# Exploring a minibinder against a BadM/Rrf2 family transcriptional regulator

The target was a transcriptional regulator of the BadM/Rrf2 family.

Target sequence: MDISARTDYAVRAMLALAESQGSGDDLVSVETLAHRQDLPRKFLEAIVSDLRRAGLVSSVRGTRGGYRLAHEASGITLGDIFRAVDGPLAEVRGLRPHETSYEGVAEHLPTVWVAVRASLRTVLDETSLADVLSGHLPAHVERMAAAPDAWESR

Starting minibinder: SREAELREVNRSLRWFERNYSSEELERLEYGDDDDGSGSASASDRRFMREMYREFLEERRELLAQ

In silico complex, binder last:
């Protein structure tokens, strides 16, 4: 299970929009987003297109045009952003966890895959842009990150 | 303008040069290493390959004008 570069870039773009909304500047151009993140403009154009298609950002055309969040930052989760650019969480061979099926000794694997998705949701669907921007993450997320060995590779 | 477009595409190609090794860039340009898995990693590799090849083609066309 990977967090793709596109998801990382998308979350960072959404945080930039949330910050601008909080300062009273509602619109941010794709050029500004690309410059702030040191990314090629076309990367951000593709990413923002996905975010707009998913209903997470809205656009305004024109010389002073740009993008803003379509919803309050407290109502947009990291899971929403992930799904917008990478699709469903925790896919198994292109299937959703609950769609997997096995015979024999593997017959209980779907339950494990569903539990993996549930674990991902407890972090990604319960952490909002507002939480990340403020640094006040959900208590259970902070506890998970504080667990022994959480910051060590395996 | 042609000059402005060249500056933008060169900036994009320099981004790849900063973020990828020469060997990785050769794979993006010439490789066909899509494993067909549908994973986020595979999807990301396809996106990067398409963008890199597009930037190279855009530069080639602008230089030929």
């Amino acid at each position: 299970m990977d967090i793709s570069a596109r998801t990382d870039y998308a979350v960072r773009a959404m945080l930039a929009l949330a910050e601008s909304q909080g300062s009273g500047d509602d619109l941010v151009s794709v050029e500004t987003l690309a410059h702030r993140q040191d990314l090629p403009r076309k990367f951000l154009e593709a990413i923002v297109s996905d975010l707009r298609r998913a209903g997470l950002v809205s656009s305004v055309r024109g010389t002073r045009g740009g993008y803003r969040l379509a919803h309050e930052a407290s109502g947009i989760t990291l899971g929403d952003i992930f799904r917008a650019v990478d699709g469903p969480l925790a896919e198994v061979r292109g299937l959703r966890p609950h769609e997997t099926s096995y015979e024999g000794v593997a017959e209980h694997l779907p339950t494990v895959w569903v539990a993996v998705r549930a674990s991902l949701r407890t972090v990604l669907d319960e952490t909002s842009l507002a939480d990340v921007l403020s640094g006040h993450l959900p208590a259970h997320v902070e506890r998970m990150a504080a667990a022994p060995d959480a910051w060590e590779s395996r | 303008s042609r000059e402005a477009e060249l500056r933008e595409v060169n900036r994009s190609l320099r981004w790849f040069e900063r973020n990828y090794s020469s060997e990785e860039l050769e794979r993006l340009e010439y490789g066909d290493d899509d494993d067909g898995s549908g994973s986020a990693s595979a999807s990301d590799r396809r996106f990067m390959r398409e963008m890199y090849r597009e930037f190279l083609e855009e530069r080639r066309e602008l230089l030929a004008q």

Every structure and binding verdict here came from computation, not from experiment.

## 1. Glu8Asp

Looking at Glu8Asp, the predicted binding verdict was neutral, and the starting design remained the incumbent. Glu8, in the binder's first helix, sat near the target's like-charged Glu31. The shorter aspartate left that neighbor behind and only grazed the target's Arg41, with no apparent net benefit.

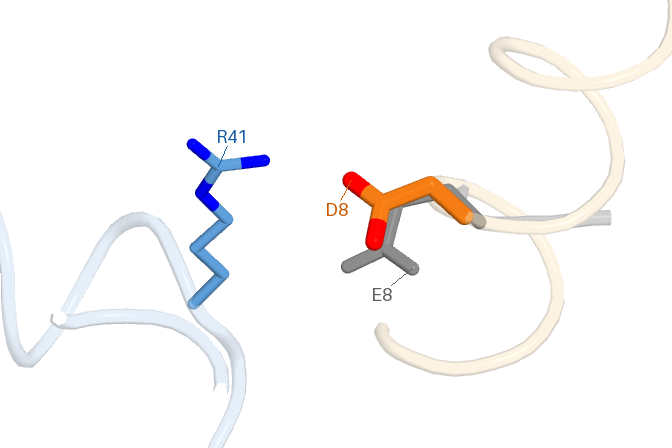
Glu8Asp beside the target's Arg41, with the old side chain in gray, the new one in orange and the target in blue. These views use one predicted model apiece and draw its polar contacts as dashes; some don't hold up in repeat predictions, and the text doesn't count them.

## 2. Asp44Tyr

The Asp44Tyr variant was dropped, as it was predicted to bind worse. Asp44, in the binder's third helix, had rested against the target's Ser4 and Ala5. The variant could not be placed reliably, but a bulky ring may fit poorly where a small acid sat.

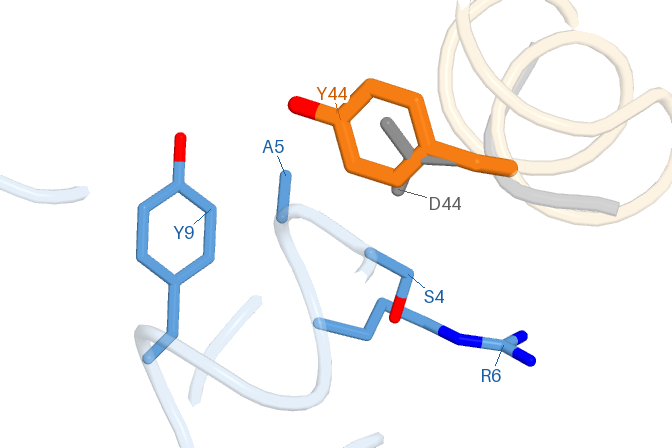
Asp44Tyr laid onto the earlier design's pose, with the target's Ser4, Ala5, Arg6 and Tyr9.

## 3. Phe16Tyr

Phe16Tyr was computed to be favorable and gave a new incumbent. This first-helix position leaned on the target's Phe43 both before and after. Tyrosine preserved the aromatic ring and added a hydroxyl, but no new contact appeared to explain the gain.

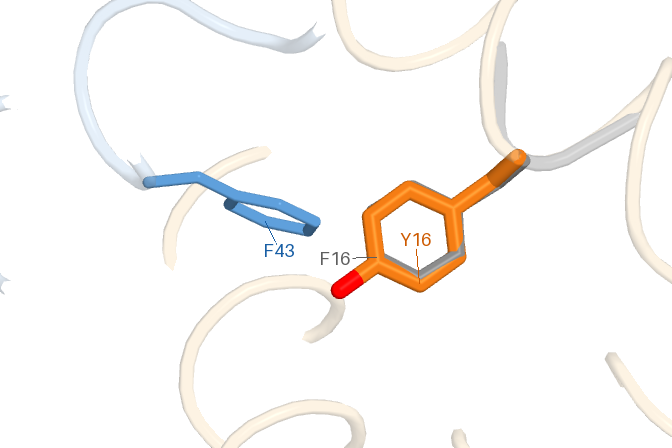
Phe16Tyr next to the target's Phe43.

## 4. Arg18Gly + Ser43Trp + Glu58Val

With Arg18Gly + Ser43Trp + Glu58Val, the target was expected to be held far more weakly, so the incumbent stayed. The binder's Arg18 and Glu58 had formed salt bridges with the target's Asp38 and Lys42, respectively, while its Ser43 hydrogen-bonded to the target's Arg6. None of the replacements could reproduce that chemistry. No dependable pose emerged, and the blame could not be divided.

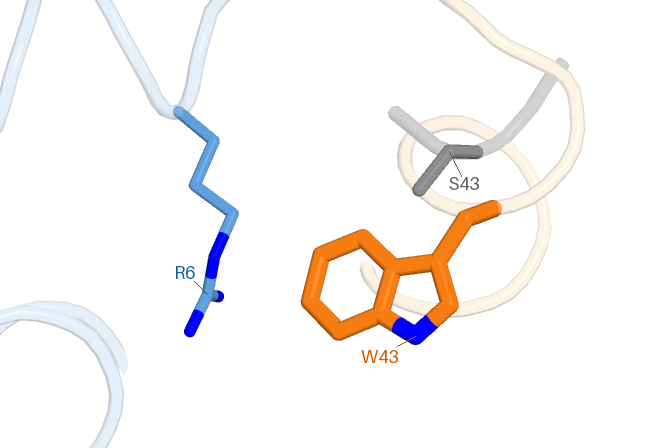
Ser43Trp near the target's Arg6.

## 5. Phe47Arg

The sequence containing Phe47Arg bound far more loosely in the prediction and was discarded. Phe47, in the third helix, had nestled against the target's Arg6, Phe43 and Ala46. The variant's position was uncertain, but arginine plausibly lost the ring's nonpolar packing while bringing positive charge toward the target's Arg6.

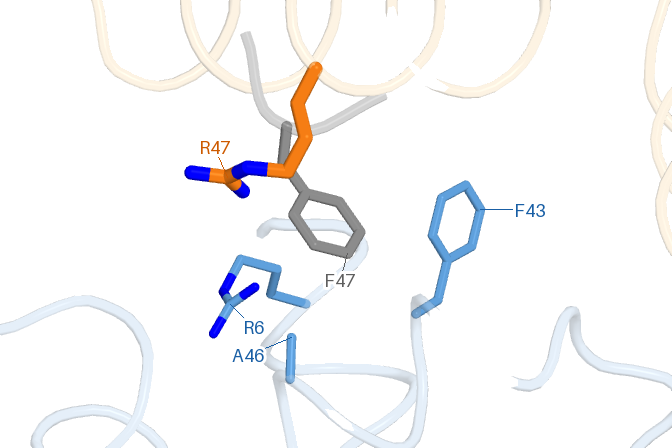
Phe47Arg with the target's Arg6, Phe43 and Ala46.

## 6. Phe47Glu

For Phe47Glu, the computed verdict was strongly unfavorable, leaving the incumbent in place. Glutamate could in principle have paired with the target's Arg6, yet there was again no trustworthy pose. With both charges faring badly, the likelier need here was a hydrophobic surface against the target's Phe43 and Ala46.

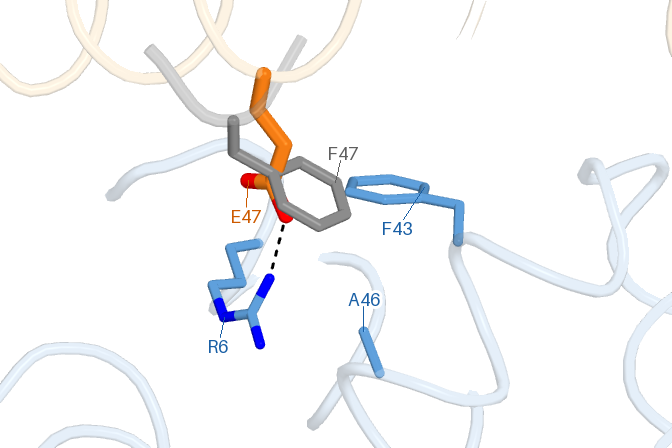
Phe47Glu with the target's Arg6, Phe43 and Ala46.

## 7. Glu8Leu

The Glu8Leu variant was set aside, with weaker predicted binding. In the incumbent, the binder's Glu8 lay against the target's Arg41 and near its Glu31. Leucine removed the possible repulsion from Glu31 but left the pose unresolved. Since aspartate had been tolerated, an acid near Arg41 may have been worth that repulsion.

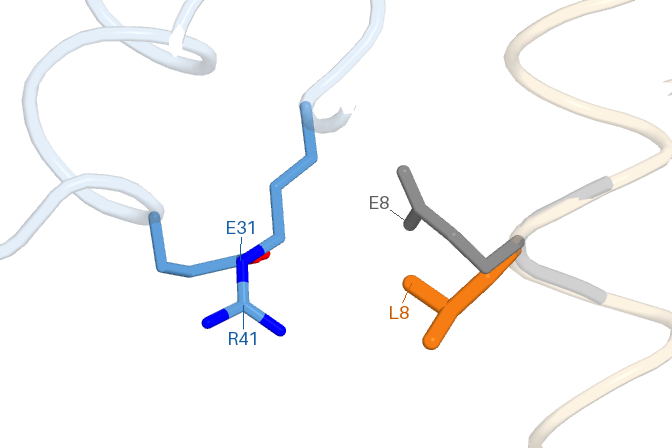
Glu8Leu with the target's Glu31 and Arg41.

## 8. Met51Phe

Met51Phe proved strongly favorable in the prediction and joined Phe16Tyr in the incumbent. The third-helix methionine had touched the target's Lys42 and Phe43; phenylalanine kept both and reached Ala46 as well. The binder's Glu54 also gained a salt bridge with the target's Lys42. A broad, rigid ring probably covered this patch better than a flexible chain.

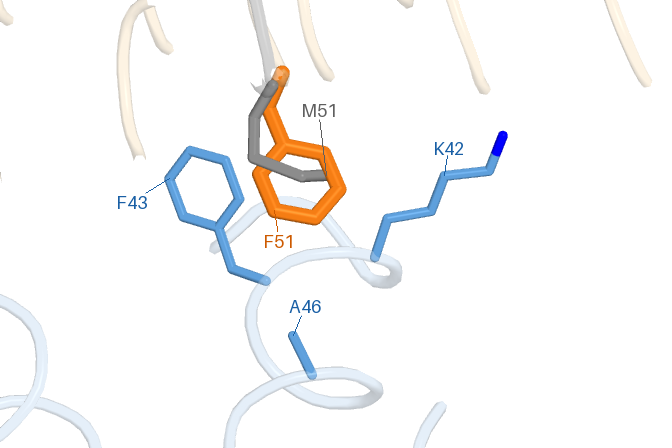
Met51Phe against the target's Lys42, Phe43 and Ala46.

## 9. Glu8Asp + Phe55Asp + Glu58Asp

Had Glu8Asp + Phe55Asp + Glu58Asp been adopted, the modelled hold on the target would have been far weaker. The binder's Glu8 had only brushed the target's Arg41, but its Phe55 had covered the target's Pro40, Lys42 and Phe43, and its Glu58 had paired with Lys42. The variant found no convincing placement. Glu8Asp had been harmless earlier, so suspicion fell on the lost ring, the shortened salt-bridge partner, or both.

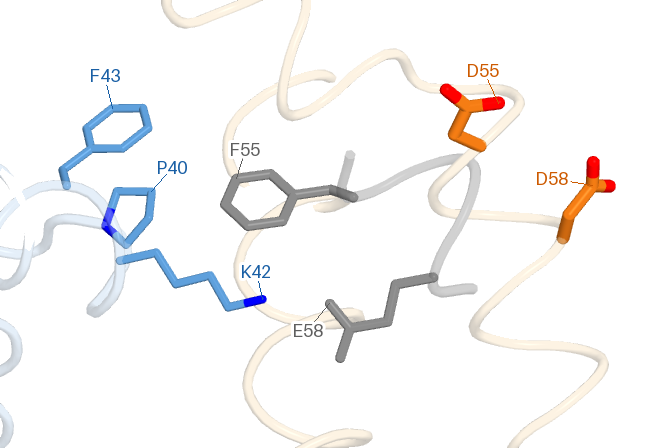
Phe55Asp + Glu58Asp laid onto the earlier design's pose, with the target's Pro40, Lys42 and Phe43.

## 10. Glu8Lys

The sequence containing Glu8Lys was predicted to bind more loosely and was not kept. Lysine made no lasting contact where glutamate had skimmed the target's Arg41. Elsewhere, the binder's Asp44 lost its hydrogen bond to the backbone of the target's Arg6. Together with the aspartate and leucine results, this suggested a preference for negative charge at binder position 8.

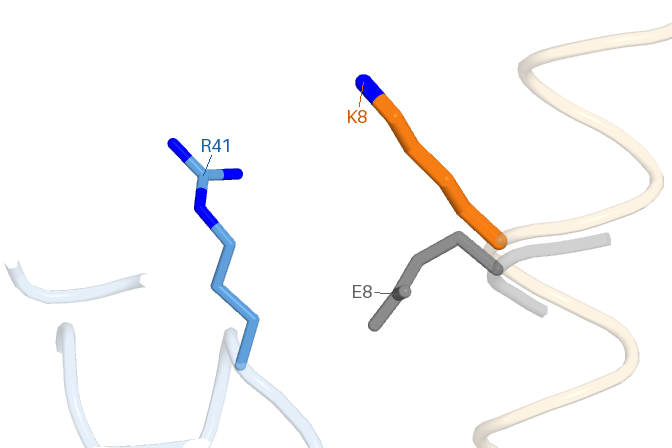
Glu8Lys near the target's Arg41.

## 11. Ser12Val + Phe47Tyr + Phe51Ile

Looking at Ser12Val + Phe47Tyr + Phe51Ile, the predicted verdict was heavily unfavorable, and the incumbent stood. The binder's Ser12 had sat against the target's Pro40, while its Phe47 and Phe51 both pressed on the target's Phe43. Added branching, an extra hydroxyl or a missing ring could each have disturbed the fit. With simultaneous mutations and an uncertain pose, the cause stayed open.

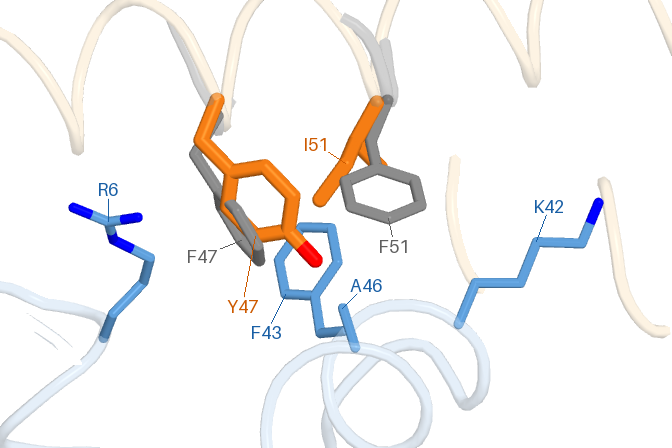
Phe47Tyr + Phe51Ile laid onto the earlier design's pose, with the target's Arg6, Lys42, Phe43 and Ala46.

## 12. Ala40Val

The Ala40Val variant brought no real gain or loss in predicted binding and was not retained. Alanine, in a binder loop, had no stable contact, whereas valine reached the target's Asp2 and Ser4. Meanwhile, the binder's Asp44 lost its hydrogen bond to the target's Arg6 backbone. These changes may have offset each other, or both may have mattered little.

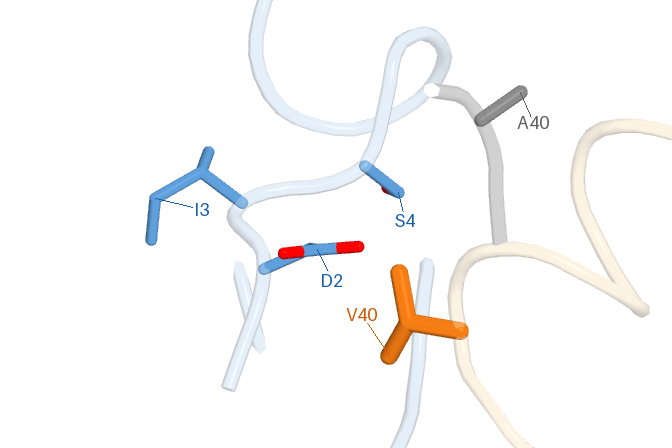
Ala40Val with the target's Asp2, Ile3 and Ser4, the old binder laid onto the new pose.

## 13. Arg11Ser + Asp44Asn + Phe51His

Arg11Ser + Asp44Asn + Phe51His was computed to be very unfavorable and was rejected. Serine lost the hydrogen bond from the binder's Arg11 to the backbone of the target's Leu39. Asparagine kept contact with the target's Ser4 and Arg6 backbone, but gave up Ala5 and the salt bridge to Arg6. The smaller, more polar histidine still touched the target's Lys42 and Phe43 but missed Ala46. Any of these losses could have contributed.

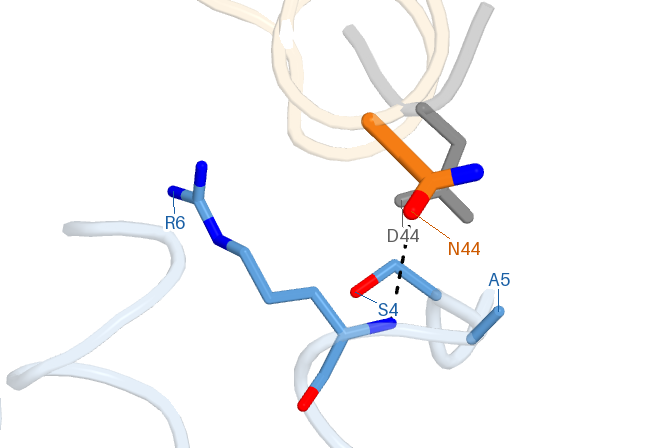
Asp44Asn beside the target's Ser4, Ala5 and Arg6.

## 14. Ser39Glu + Asp44Ser + Glu54Ser

With Ser39Glu + Asp44Ser + Glu54Ser, the target was expected to be held more weakly, so nothing was carried forward. Binder loop position 39 had no persistent contact either way. The binder's Ser44 kept only a hydrogen bond to the target's Ala5 backbone, and its Ser54 no longer engaged the target's Lys42. Losing the salt bridges to the target's Arg6 and Lys42 was a plausible cause, though neither loss was tested alone.

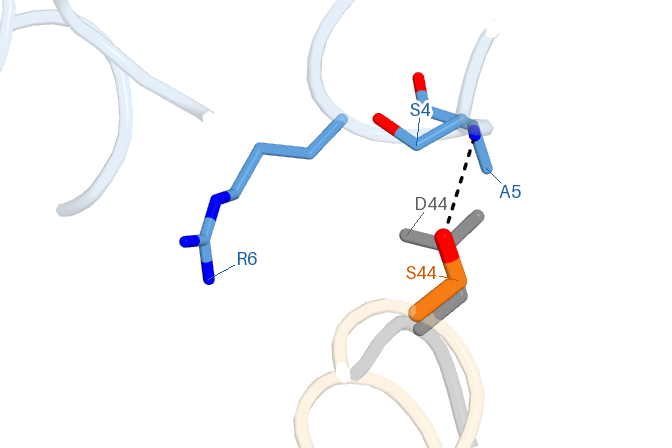
Asp44Ser beside the target's Ser4, Ala5 and Arg6.

## 15. Tyr20Phe + Gly36Lys + Met48Tyr

The sequence containing Tyr20Phe + Gly36Lys + Met48Tyr was predicted to bind more tightly and became the incumbent. Binder loop positions 20 and 36 made no sustained contact before or after. In the third helix, Met48 had lain against the target's Tyr9 and Phe43; tyrosine packed against Ala5 and Phe43 and hydrogen-bonded to Tyr9.

The binder's Trp15 also gained packing against the target's Asp38, while its Asp44 lost the hydrogen bond to the target's Arg6 backbone. A ring with a polar tip seemed well suited to position 48, but no variant separated its effect from those of the loop mutations.

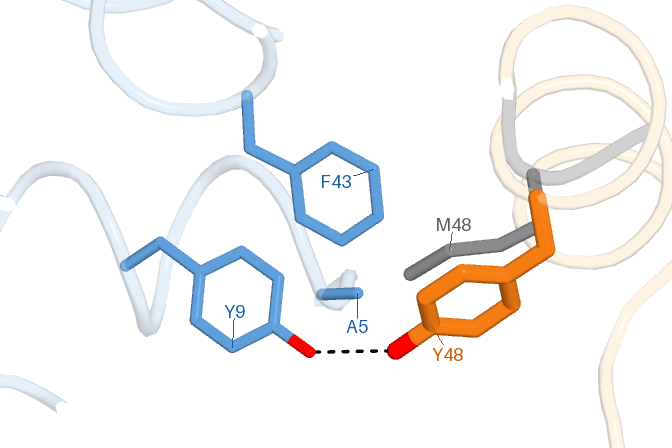
Met48Tyr with the target's Ala5, Tyr9 and Phe43.

## 16. Ala40Val

For Ala40Val on the updated incumbent, the computed verdict was again neutral, and alanine stayed. This time neither side chain settled against the target, suggesting that valine's earlier loop contacts had been incidental.

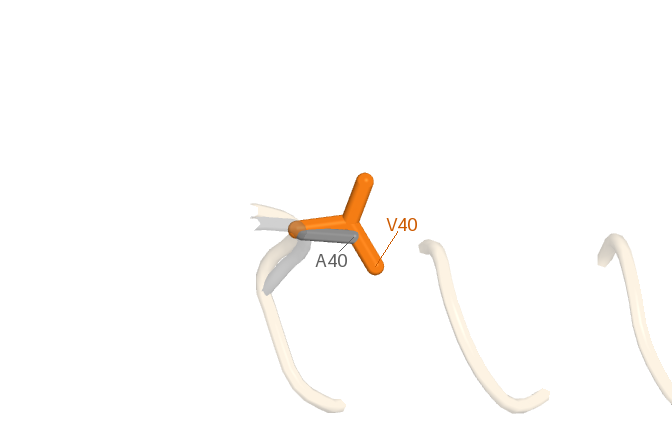
Ala40Val, with no target residue close enough to be drawn.

## 17. Arg11Ser

The Arg11Ser variant left predicted binding about the same and was not adopted. In this incumbent, the first-helix arginine no longer had a regular partner on the target, and serine found none. That hinted that the other mutations drove variant 13's decline, although Arg11 had still been making a hydrogen bond then.

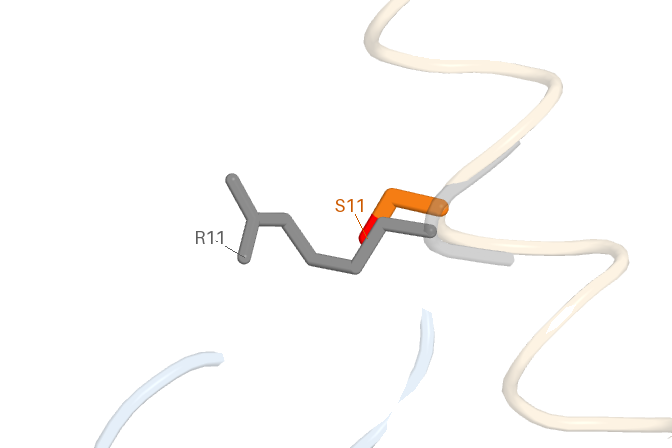
Arg11Ser, with no target residue near enough to be shown.

## The final design and what the target wants

The best design carried Phe16Tyr + Tyr20Phe + Gly36Lys + Met48Tyr + Met51Phe. It had a confidently modelled interface and far better predicted binding than the starting design.

Final minibinder: SREAELREVNRSLRWYERNFSSEELERLEYGDDDDKSGSASASDRRFYREFYREFLEERRELLAQ

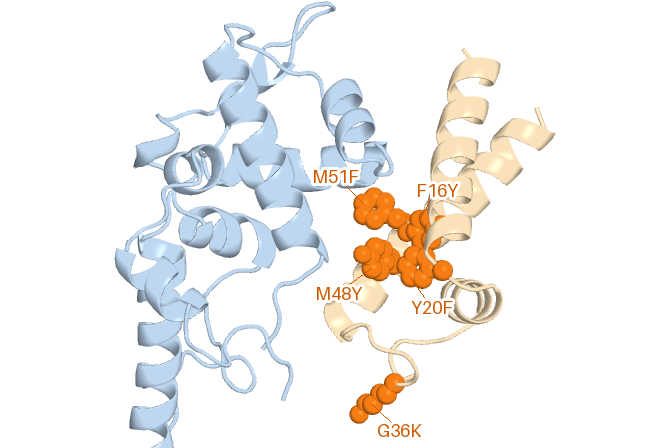
The whole final complex, with the target in pale blue, the binder in pale orange and side chains that differ from the start as orange spheres.

The predictions favored an aromatic cluster around the target's Phe43, built from the binder's Trp15, Tyr16, Phe47, Tyr48, Phe51 and Phe55. Single mutations supported tyrosine at 16 and phenylalanine at 47 and 51. Tyr48, with its hydrogen bond to the target's Tyr9, was supported only in combination. Trp15, never varied, also lay against the target's Asp38, Leu39 and Pro40, with the binder's small Ser12 touching Pro40 too.

Around that core, the modelled interface used complementary polar groups: binder Arg18 for target Asp38, binder Glu54 and Glu58 for target Lys42, and binder Ser43 for target Arg6. These were changed only in groups, so their individual worth remained uncertain. The predictions also favored an acid at binder position 8, near the target's Arg41, and keeping the binder's compact Asp44 against the target's Ala5.

The predicted liabilities in the binder were charge at 47, tyrosine at 44, leucine or lysine at 8, and combinations that stripped away core rings or salt bridges. Valine at 40 and serine at 11 made little computed difference.